# Side-chain edits in a minibinder designed against a phage tail protein

The starting design was a 92-residue minibinder that sat with its third and fourth helices against a phage tail protein, on a surface made mostly of loops and a short helical stretch. All structures were computed, and all effects on binding were estimated from them rather than measured.

Target sequence: MPGTGITTLAFGAFPGKTDATIAVTGQTGIVAGSLVEAWIRLIATSQHSADEHLVEELEIRAGNIVAGTGFTIYGITRSKTRLYGDWTVSWAWS

Starting design: QPLRPITVSVKGKKLKSKEELVQFIRDAARLLSKLAGISLELVKNTQDYRSLIYEAERAKSLEEIKELRDEAIIKFERYFKAKGFLARIILQ

Predicted complex (target, then binder):
């Protein structure tokens, strides 16, 4: 059965950092060949509005599958500035 | 719904120091927020504004200053576009 969810990707306290990760676990049906995706959600956090989620130069990727367990969500900025705080991310696998 | 155009002129064509870069970022935010009718304090609390100021205060070369200025322009244009505005910054 495929999985979906929503989580936060934490870049830490200001001034933050250029990349962050979060593991998605508890995905007992996932296999090495599963399709995984993650993407930014336009839902505010305590630090960042929905509009900031829309415009921020934050690349979201999903990979590093561990069969029977889950996968990793990666966020990276490619701009010169760092990111701080929490960002809302959705994920899905099948 | 079409974007509402806003245009500001800001001193920044030939920035010579990080202090001038910080002033550019502050002036652009103030002028754009005024024309858009958006709280300057809201703009100053954004990820982009805070990070741009942080990096501008630590700029170590004229090349880095120019790169940060250009990045600031892009970030302001994106932010105000999300608010419904087509923002244009003319360098003076």
């Amino acid at each position: 059965m495929p999985g979906t969810g929503i989580t936060t990707l934490a870049f830490g306290a200001f001034p933050g950092k250029t990349d962050a990760t979060i593991a998605v676990t508890g995905q007992t049906g996932i296999v090495a060949g599963s399709l995984v995706e993650a993407w930014i959600r336009l839902i505010a956090t305590s630090q960042h509005s929905a509009d900031e989620h829309l415009v921020e130069e934050l690349e979201i990727r999903a990979g590093n599958i561990v069969a029977g367990t889950g996968f990793t969500i990666y966020g990276i900025t490619r701009s010169k500035t760092r990111l701080y705080g929490d960002w809302t991310v959705s994920w899905a696998w099948s | 719904q079409p974007l509402r155009p806003i245009t500001v002129s800001v001193k920044g064509k030939k920035l010579k120091s990080k202090e001038e870069l910080v002033q550019f970022i502050r002036d652009a935010a103030r002028l754009l927020s005024k024309l858009a009718g958006i709280s300057l304090e809201l703009v100053k609390n954004t990820q982009d504004y805070r990070s741009l100021i942080y990096e501008a205060e630590r700029a170590k070369s004229l090349e880095e200053i120019k790169e940060l200025r250009d990045e600031a322009i892009i970030k302001f244009e994106r932010y105000f576009k999300a608010k419904g505005f087509l923002a244009r910054i003319i360098l003076q």

On binder helix 3, Gln47 nestled among target His48, Leu83, Tyr84 and Trp87, while Arg50 and Tyr54 lay against target Phe14. On helix 4, Lys75, Arg78 and Lys83 formed salt bridges with target Glu56, Glu57 and Asp51, respectively. Each round edited the best design so far, called the parent sequence, and was compared with it.

## Round 1: Arg50Lys and Lys75Leu

Arg50Lys with Lys75Leu was predicted to give a much weaker binder. Binder Arg50 had rested against target Phe14 and Tyr84, hydrogen-bonding to the latter, and Lys75 had paired with target Glu56. The variant could not be placed reliably. Losing either the flat guanidinium group or the salt bridge could have been responsible.

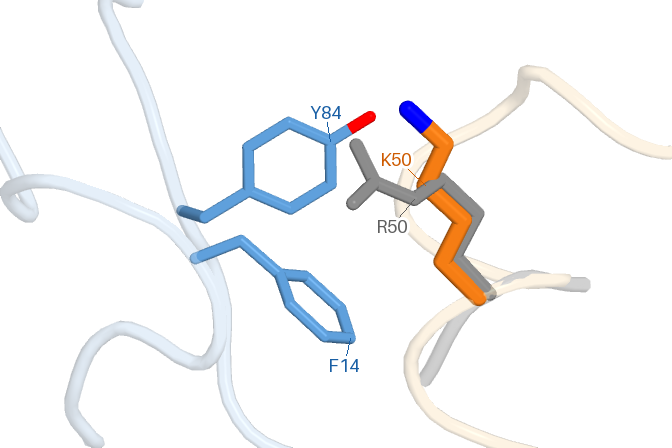
Arg50Lys laid onto the parent pose near target Phe14 and Tyr84, with the old side chain gray, the new one orange and target residues blue. Throughout, dashed lines are the polar contacts of just the one model drawn; only those that persist from model to model count as bonds in the text.

## Round 2: Tyr54Ser

Tyr54Ser sharply weakened predicted binding. The binder's tyrosine had covered target Phe14 and Pro15, and no dependable pose emerged without it. Serine was probably too small and polar for that hydrophobic patch.

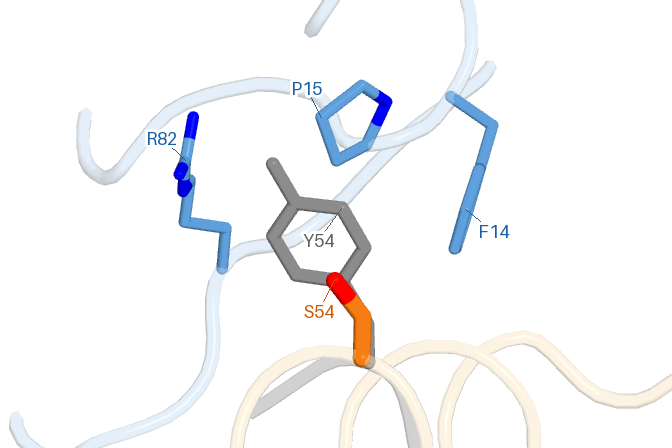
Tyr54Ser laid onto the parent pose, with target Phe14, Pro15 and Arg82.

## Round 3: Glu71Met

With Glu71Met, the design was expected to be a far weaker binder. Binder Glu71 had hydrogen-bonded to target Ser79 and the backbone of Lys80. Methionine is a poor hydrogen-bond acceptor, which may explain why the binder's placement became uncertain.

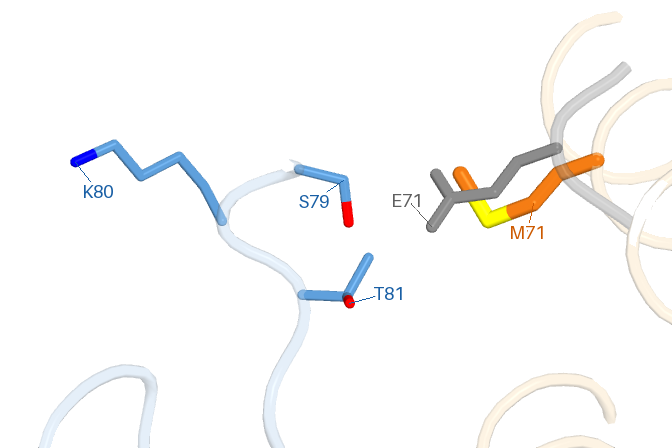
Glu71Met beside target Ser79, Lys80 and Thr81.

## Round 4: Glu67Arg

Glu67Arg produced a much weaker predicted binder, with no settled pose. Binder Glu67, on helix 4, had only grazed target Lys80, so lost contact explained little. Placing a positive charge near that lysine may have caused repulsion.

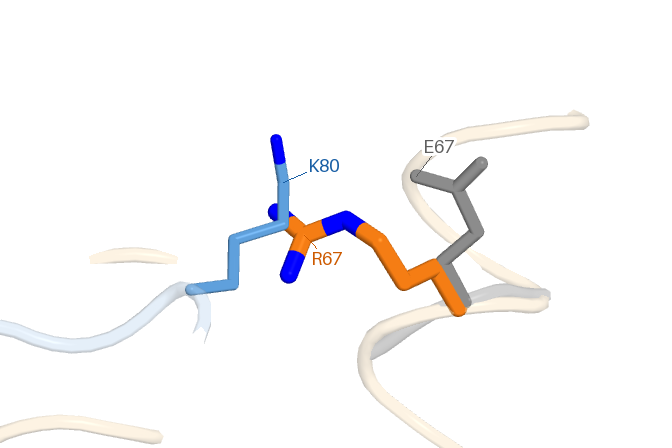
Glu67Arg laid onto the parent pose, with target Lys80.

## Round 5: Gln47Met and Asp48Lys

A far weaker binder was expected from Gln47Met with Asp48Lys, and its position was unresolved. Binder Gln47 had hydrogen-bonded to the target backbone at Arg82 and Tyr84, a role methionine could hardly fill. Binder Asp48 had sat near the like-charged target Glu56, so lysine might have suited that spot, but the pairing hid its separate effect.

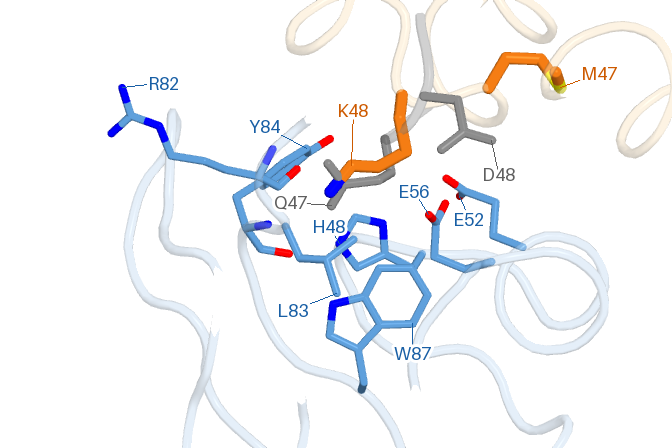
Gln47Met and Asp48Lys laid onto the parent pose, with target residues including Glu56, Arg82, Tyr84 and Trp87.

## Round 6: Glu55Gln and Glu67Gln

Together, Glu55Gln and Glu67Gln greatly weakened modelled binding and left no trustworthy pose. Binder Glu55 had leaned on target Thr81, and binder Glu67 had brushed target Lys80. Glutamine kept their size but removed their charge, suggesting that attraction to the basic target loop carrying Lys80 and Arg82 mattered.

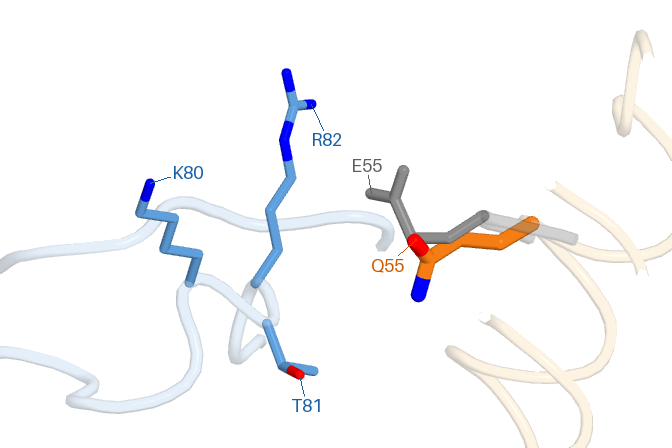
Glu55Gln beside target Lys80, Thr81 and Arg82.

## Round 7: Gln47Asn

The Gln47Asn variant was expected to be a stronger binder and became the parent sequence. The shorter residue still fitted among target His48, Leu83, Tyr84 and Trp87, and kept the hydrogen bonds to target Glu52 and the backbone of Arg82 and Tyr84. Elsewhere, binder Lys75 gained packing and a hydrogen bond with target Thr81, while binder Leu68 and Arg78 drew away from target Lys80 and Val55, respectively. The unchanged local contacts did not explain the gain, although a shorter amide may have let the helices settle differently.

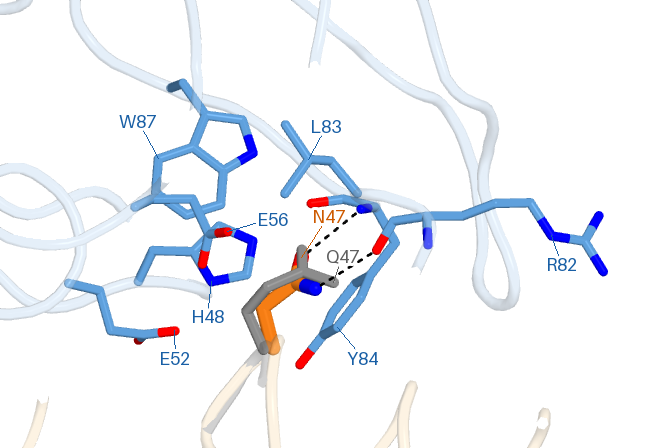
Gln47Asn among target residues including His48, Arg82, Leu83, Tyr84 and Trp87.

## Round 8: Asp48Gln and Glu55Lys

Combining Asp48Gln and Glu55Lys gave a much weaker predicted binder. Binder Gln48 removed the like charge near target Glu56 but made only glancing contact. Binder position 55, which in this parent formed a salt bridge with target Arg82, hydrogen-bonded to target Thr81 instead. Binder Ser51 and Leu52 lost their packing against that threonine, and Ser51 lost its bond to the target Arg82 backbone. The charge reversal may have loosened helix 3 from this loop.

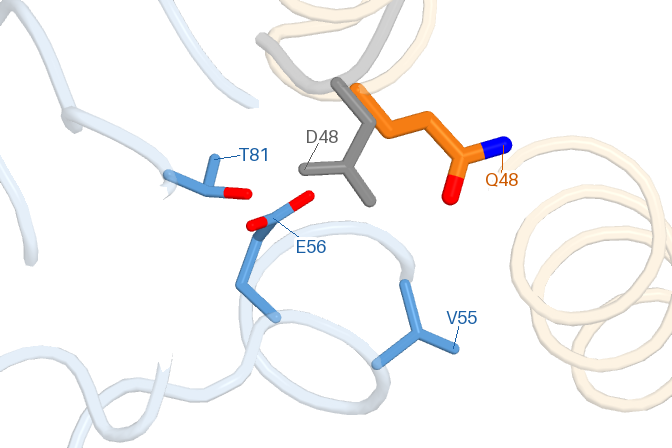
Asp48Gln with target Val55, Glu56 and Thr81.

## Round 9: Arg50Phe

Arg50Phe was expected to bind far more weakly, and no convincing complex was found. Phenylalanine could in principle have packed against target Phe14 and Tyr84, but it lacked arginine's charge and its hydrogen bond to Tyr84. A flat surface alone was apparently insufficient.

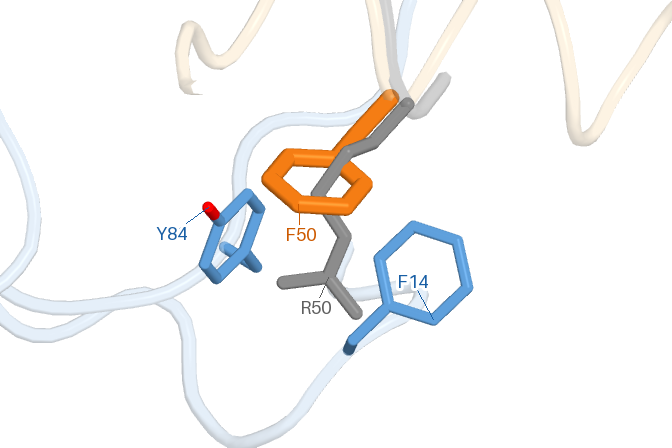
Arg50Phe beside target Phe14 and Tyr84.

## Round 10: Tyr54Ile and Lys83Arg

Predicted binding became much weaker with Tyr54Ile and Lys83Arg, and the pose was indeterminate. Isoleucine replaced the ring over target Phe14 and Pro15, while arginine preserved the charge that had paired with target Asp51. Round 2 made the missing ring the likelier cause, but neither edit was tested alone.

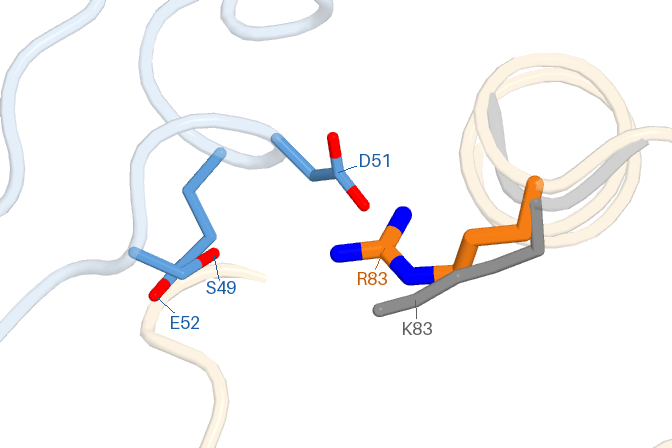
Lys83Arg laid onto the parent pose, with target Ser49, Asp51 and Glu52.

## Round 11: Glu67Gln and Lys75Leu

Glu67Gln plus Lys75Leu was predicted to make a far weaker binder, without a reliable placement. Binder Glu67 had packed against target Lys80. Binder Lys75 had linked target Glu56, Ser79 and Thr81 through a salt bridge and hydrogen bonds, which leucine's side chain could not supply. Either edit may have contributed.

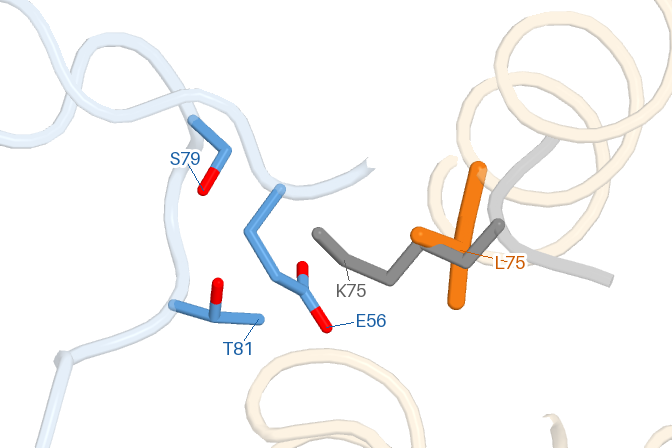
Lys75Leu with target Glu56, Ser79 and Thr81.

## Round 12: Glu55Lys

On its own, Glu55Lys was expected to yield a much weaker binder. It replaced the salt-bridge partner of target Arg82 with a presumably repulsive charge, and the binder found no clear position. This edit could therefore have accounted for round 8 without any harm from Asp48Gln.

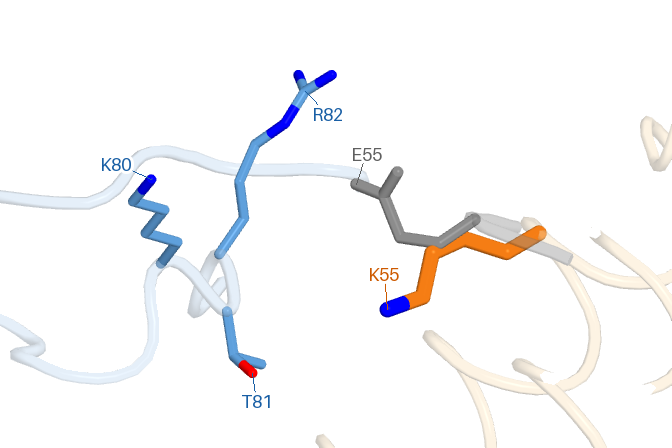
Glu55Lys beside target Lys80, Thr81 and Arg82.

## Round 13: Leu52Met

Leu52Met gave a weaker predicted binder. Binder Leu52 had rested on target Thr81, whereas methionine made no lasting contact. Binder Lys75 also lost its hydrogen bond to target Ser79, although binder Glu71 no longer sat close to the like-charged target Glu57. Branched leucine probably fitted better than flexible methionine.

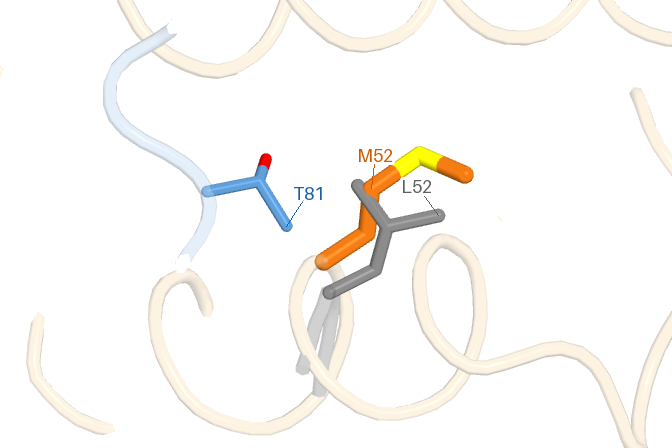
Leu52Met beside target Thr81.

## Round 14: Asp48Glu and Ala82Pro

The design carrying Asp48Glu and Ala82Pro was expected to bind much more weakly, and its pose was uncertain. Glutamate retained the negative charge that had faced target Glu56. Binder Ala82 had touched target Asp51, and proline there may have distorted helix 4.

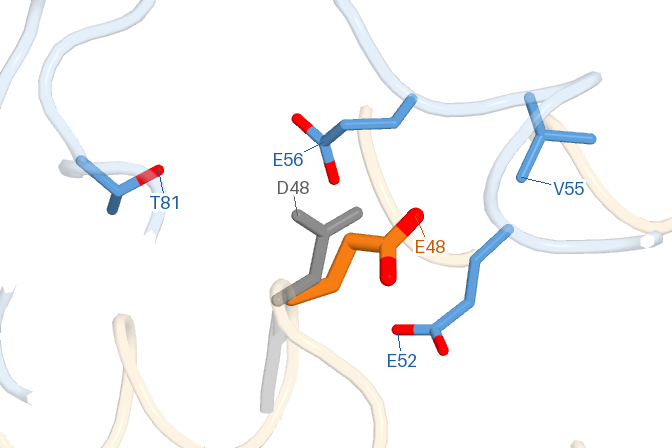
Asp48Glu with target Glu52, Val55, Glu56 and Thr81.

## Round 15: Arg4Pro and Leu35Ala

Arg4Pro with Leu35Ala was predicted to give a stronger binder, and both edits entered the parent sequence. Neither binder position, in a loop and helix 1 respectively, contacted the target consistently before or after. Binder Glu55 gained packing on target Thr81, binder Arg78 shifted its packing from target Glu57 to Val55, and binder Lys75 lost its hydrogen bond to target Thr81. These shifts offered no clear explanation, and the effect was presumably indirect.

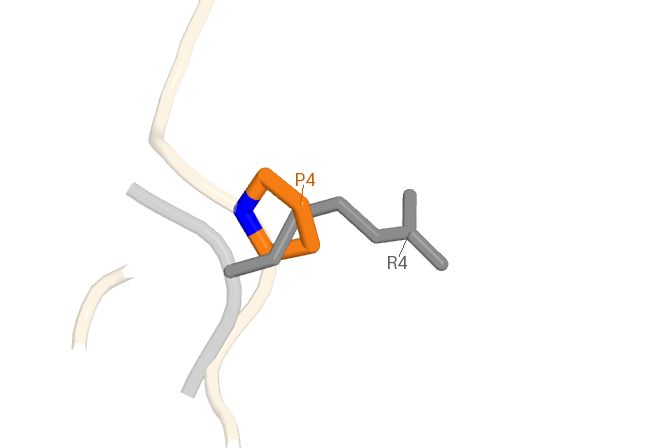
Arg4Pro, with no target residue near enough to be drawn.

## Round 16: Arg50Ile and Lys75Thr

A much weaker binder was predicted for Arg50Ile with Lys75Thr, which could not be positioned with confidence. These short, branched side chains probably could not reproduce the hydrogen bond from binder Arg50 to target Tyr84, and threonine lacked the charge to pair with target Glu56.

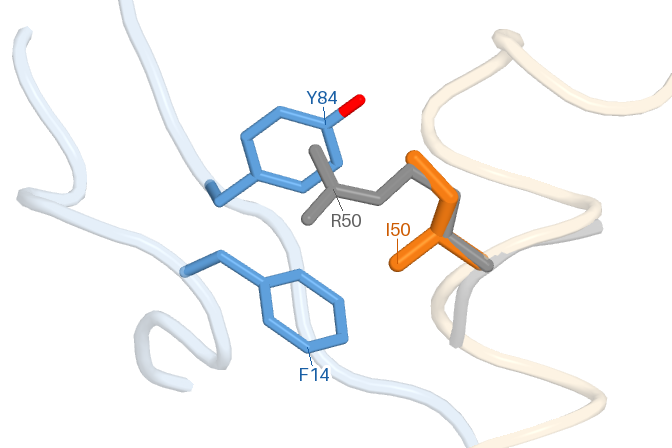
Arg50Ile laid onto the parent pose, with target Phe14 and Tyr84.

## Round 17: Leu42Glu and Asp48Thr

With Leu42Glu and Asp48Thr, the design was expected to be a far stronger binder, and both edits were kept. Binder position 42, on helix 2, made no steady contact in either form. Where Asp48 had set a like charge beside target Glu56, Thr48 hydrogen-bonded to it through both backbone and side chain. Binder Asn47 also gained packing on target Glu56. Binder Glu71 gained hydrogen bonds to target Thr81 and left the vicinity of target Glu57, while binder Lys75 lost its packing on that threonine. Exchanging repulsion for hydrogen bonding was a plausible cause, but no variant separated the edits.

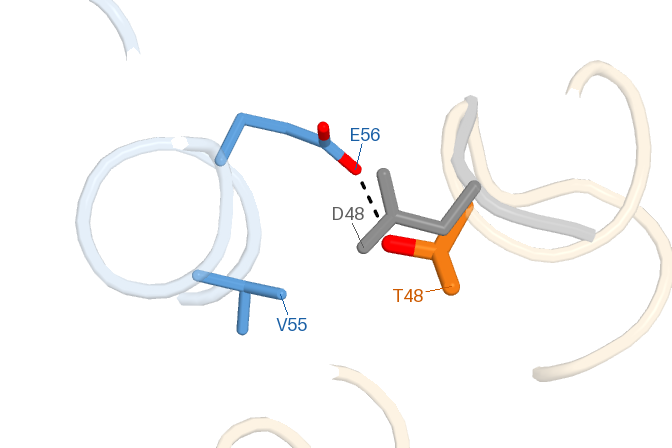
Asp48Thr beside target Val55 and Glu56.

## Final design: Arg4Pro, Leu35Ala, Leu42Glu, Gln47Asn and Asp48Thr

The round 17 design was the best overall. Its interface was modelled with confidence, and it was expected to be a far stronger binder than the starting design.

Final sequence: QPLPPITVSVKGKKLKSKEELVQFIRDAARLLSKAAGISLEEVKNTNTYRSLIYEAERAKSLEEIKELRDEAIIKFERYFKAKGFLARIILQ

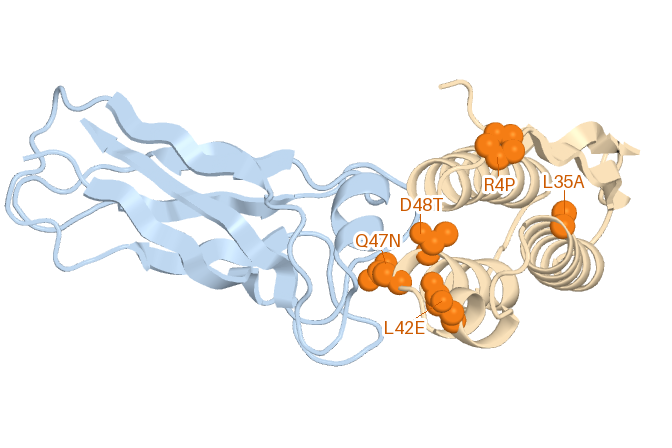
The whole final complex, with the target pale blue, the binder pale orange and side chains that differ from the start as orange spheres.

## What the predictions favored

On binder helix 3, the predictions favored a short amide at position 47 to bond with the target backbone, and threonine at 48, tested only alongside Leu42Glu, to donate hydrogen bonds to target Glu56. They favored arginine at 50 and tyrosine at 54 over the target's Phe14, Pro15 and Tyr84 patch, with leucine at 52 against target Thr81.

Complementary charges appeared to carry much of the rest. Binder glutamates at 55, 67 and 71 engaged the target loop from Ser79 to Arg82, while binder Lys75, Arg78 and Lys83 met target Glu56, Glu57 and Asp51, although none of these basic residues was edited alone. The predictions argued against reversing or removing those negative charges, stripping the ring from binder position 54 and making position 50 hydrophobic. Less certainly, they also disfavored an uncharged residue at 75 and proline within helix 4.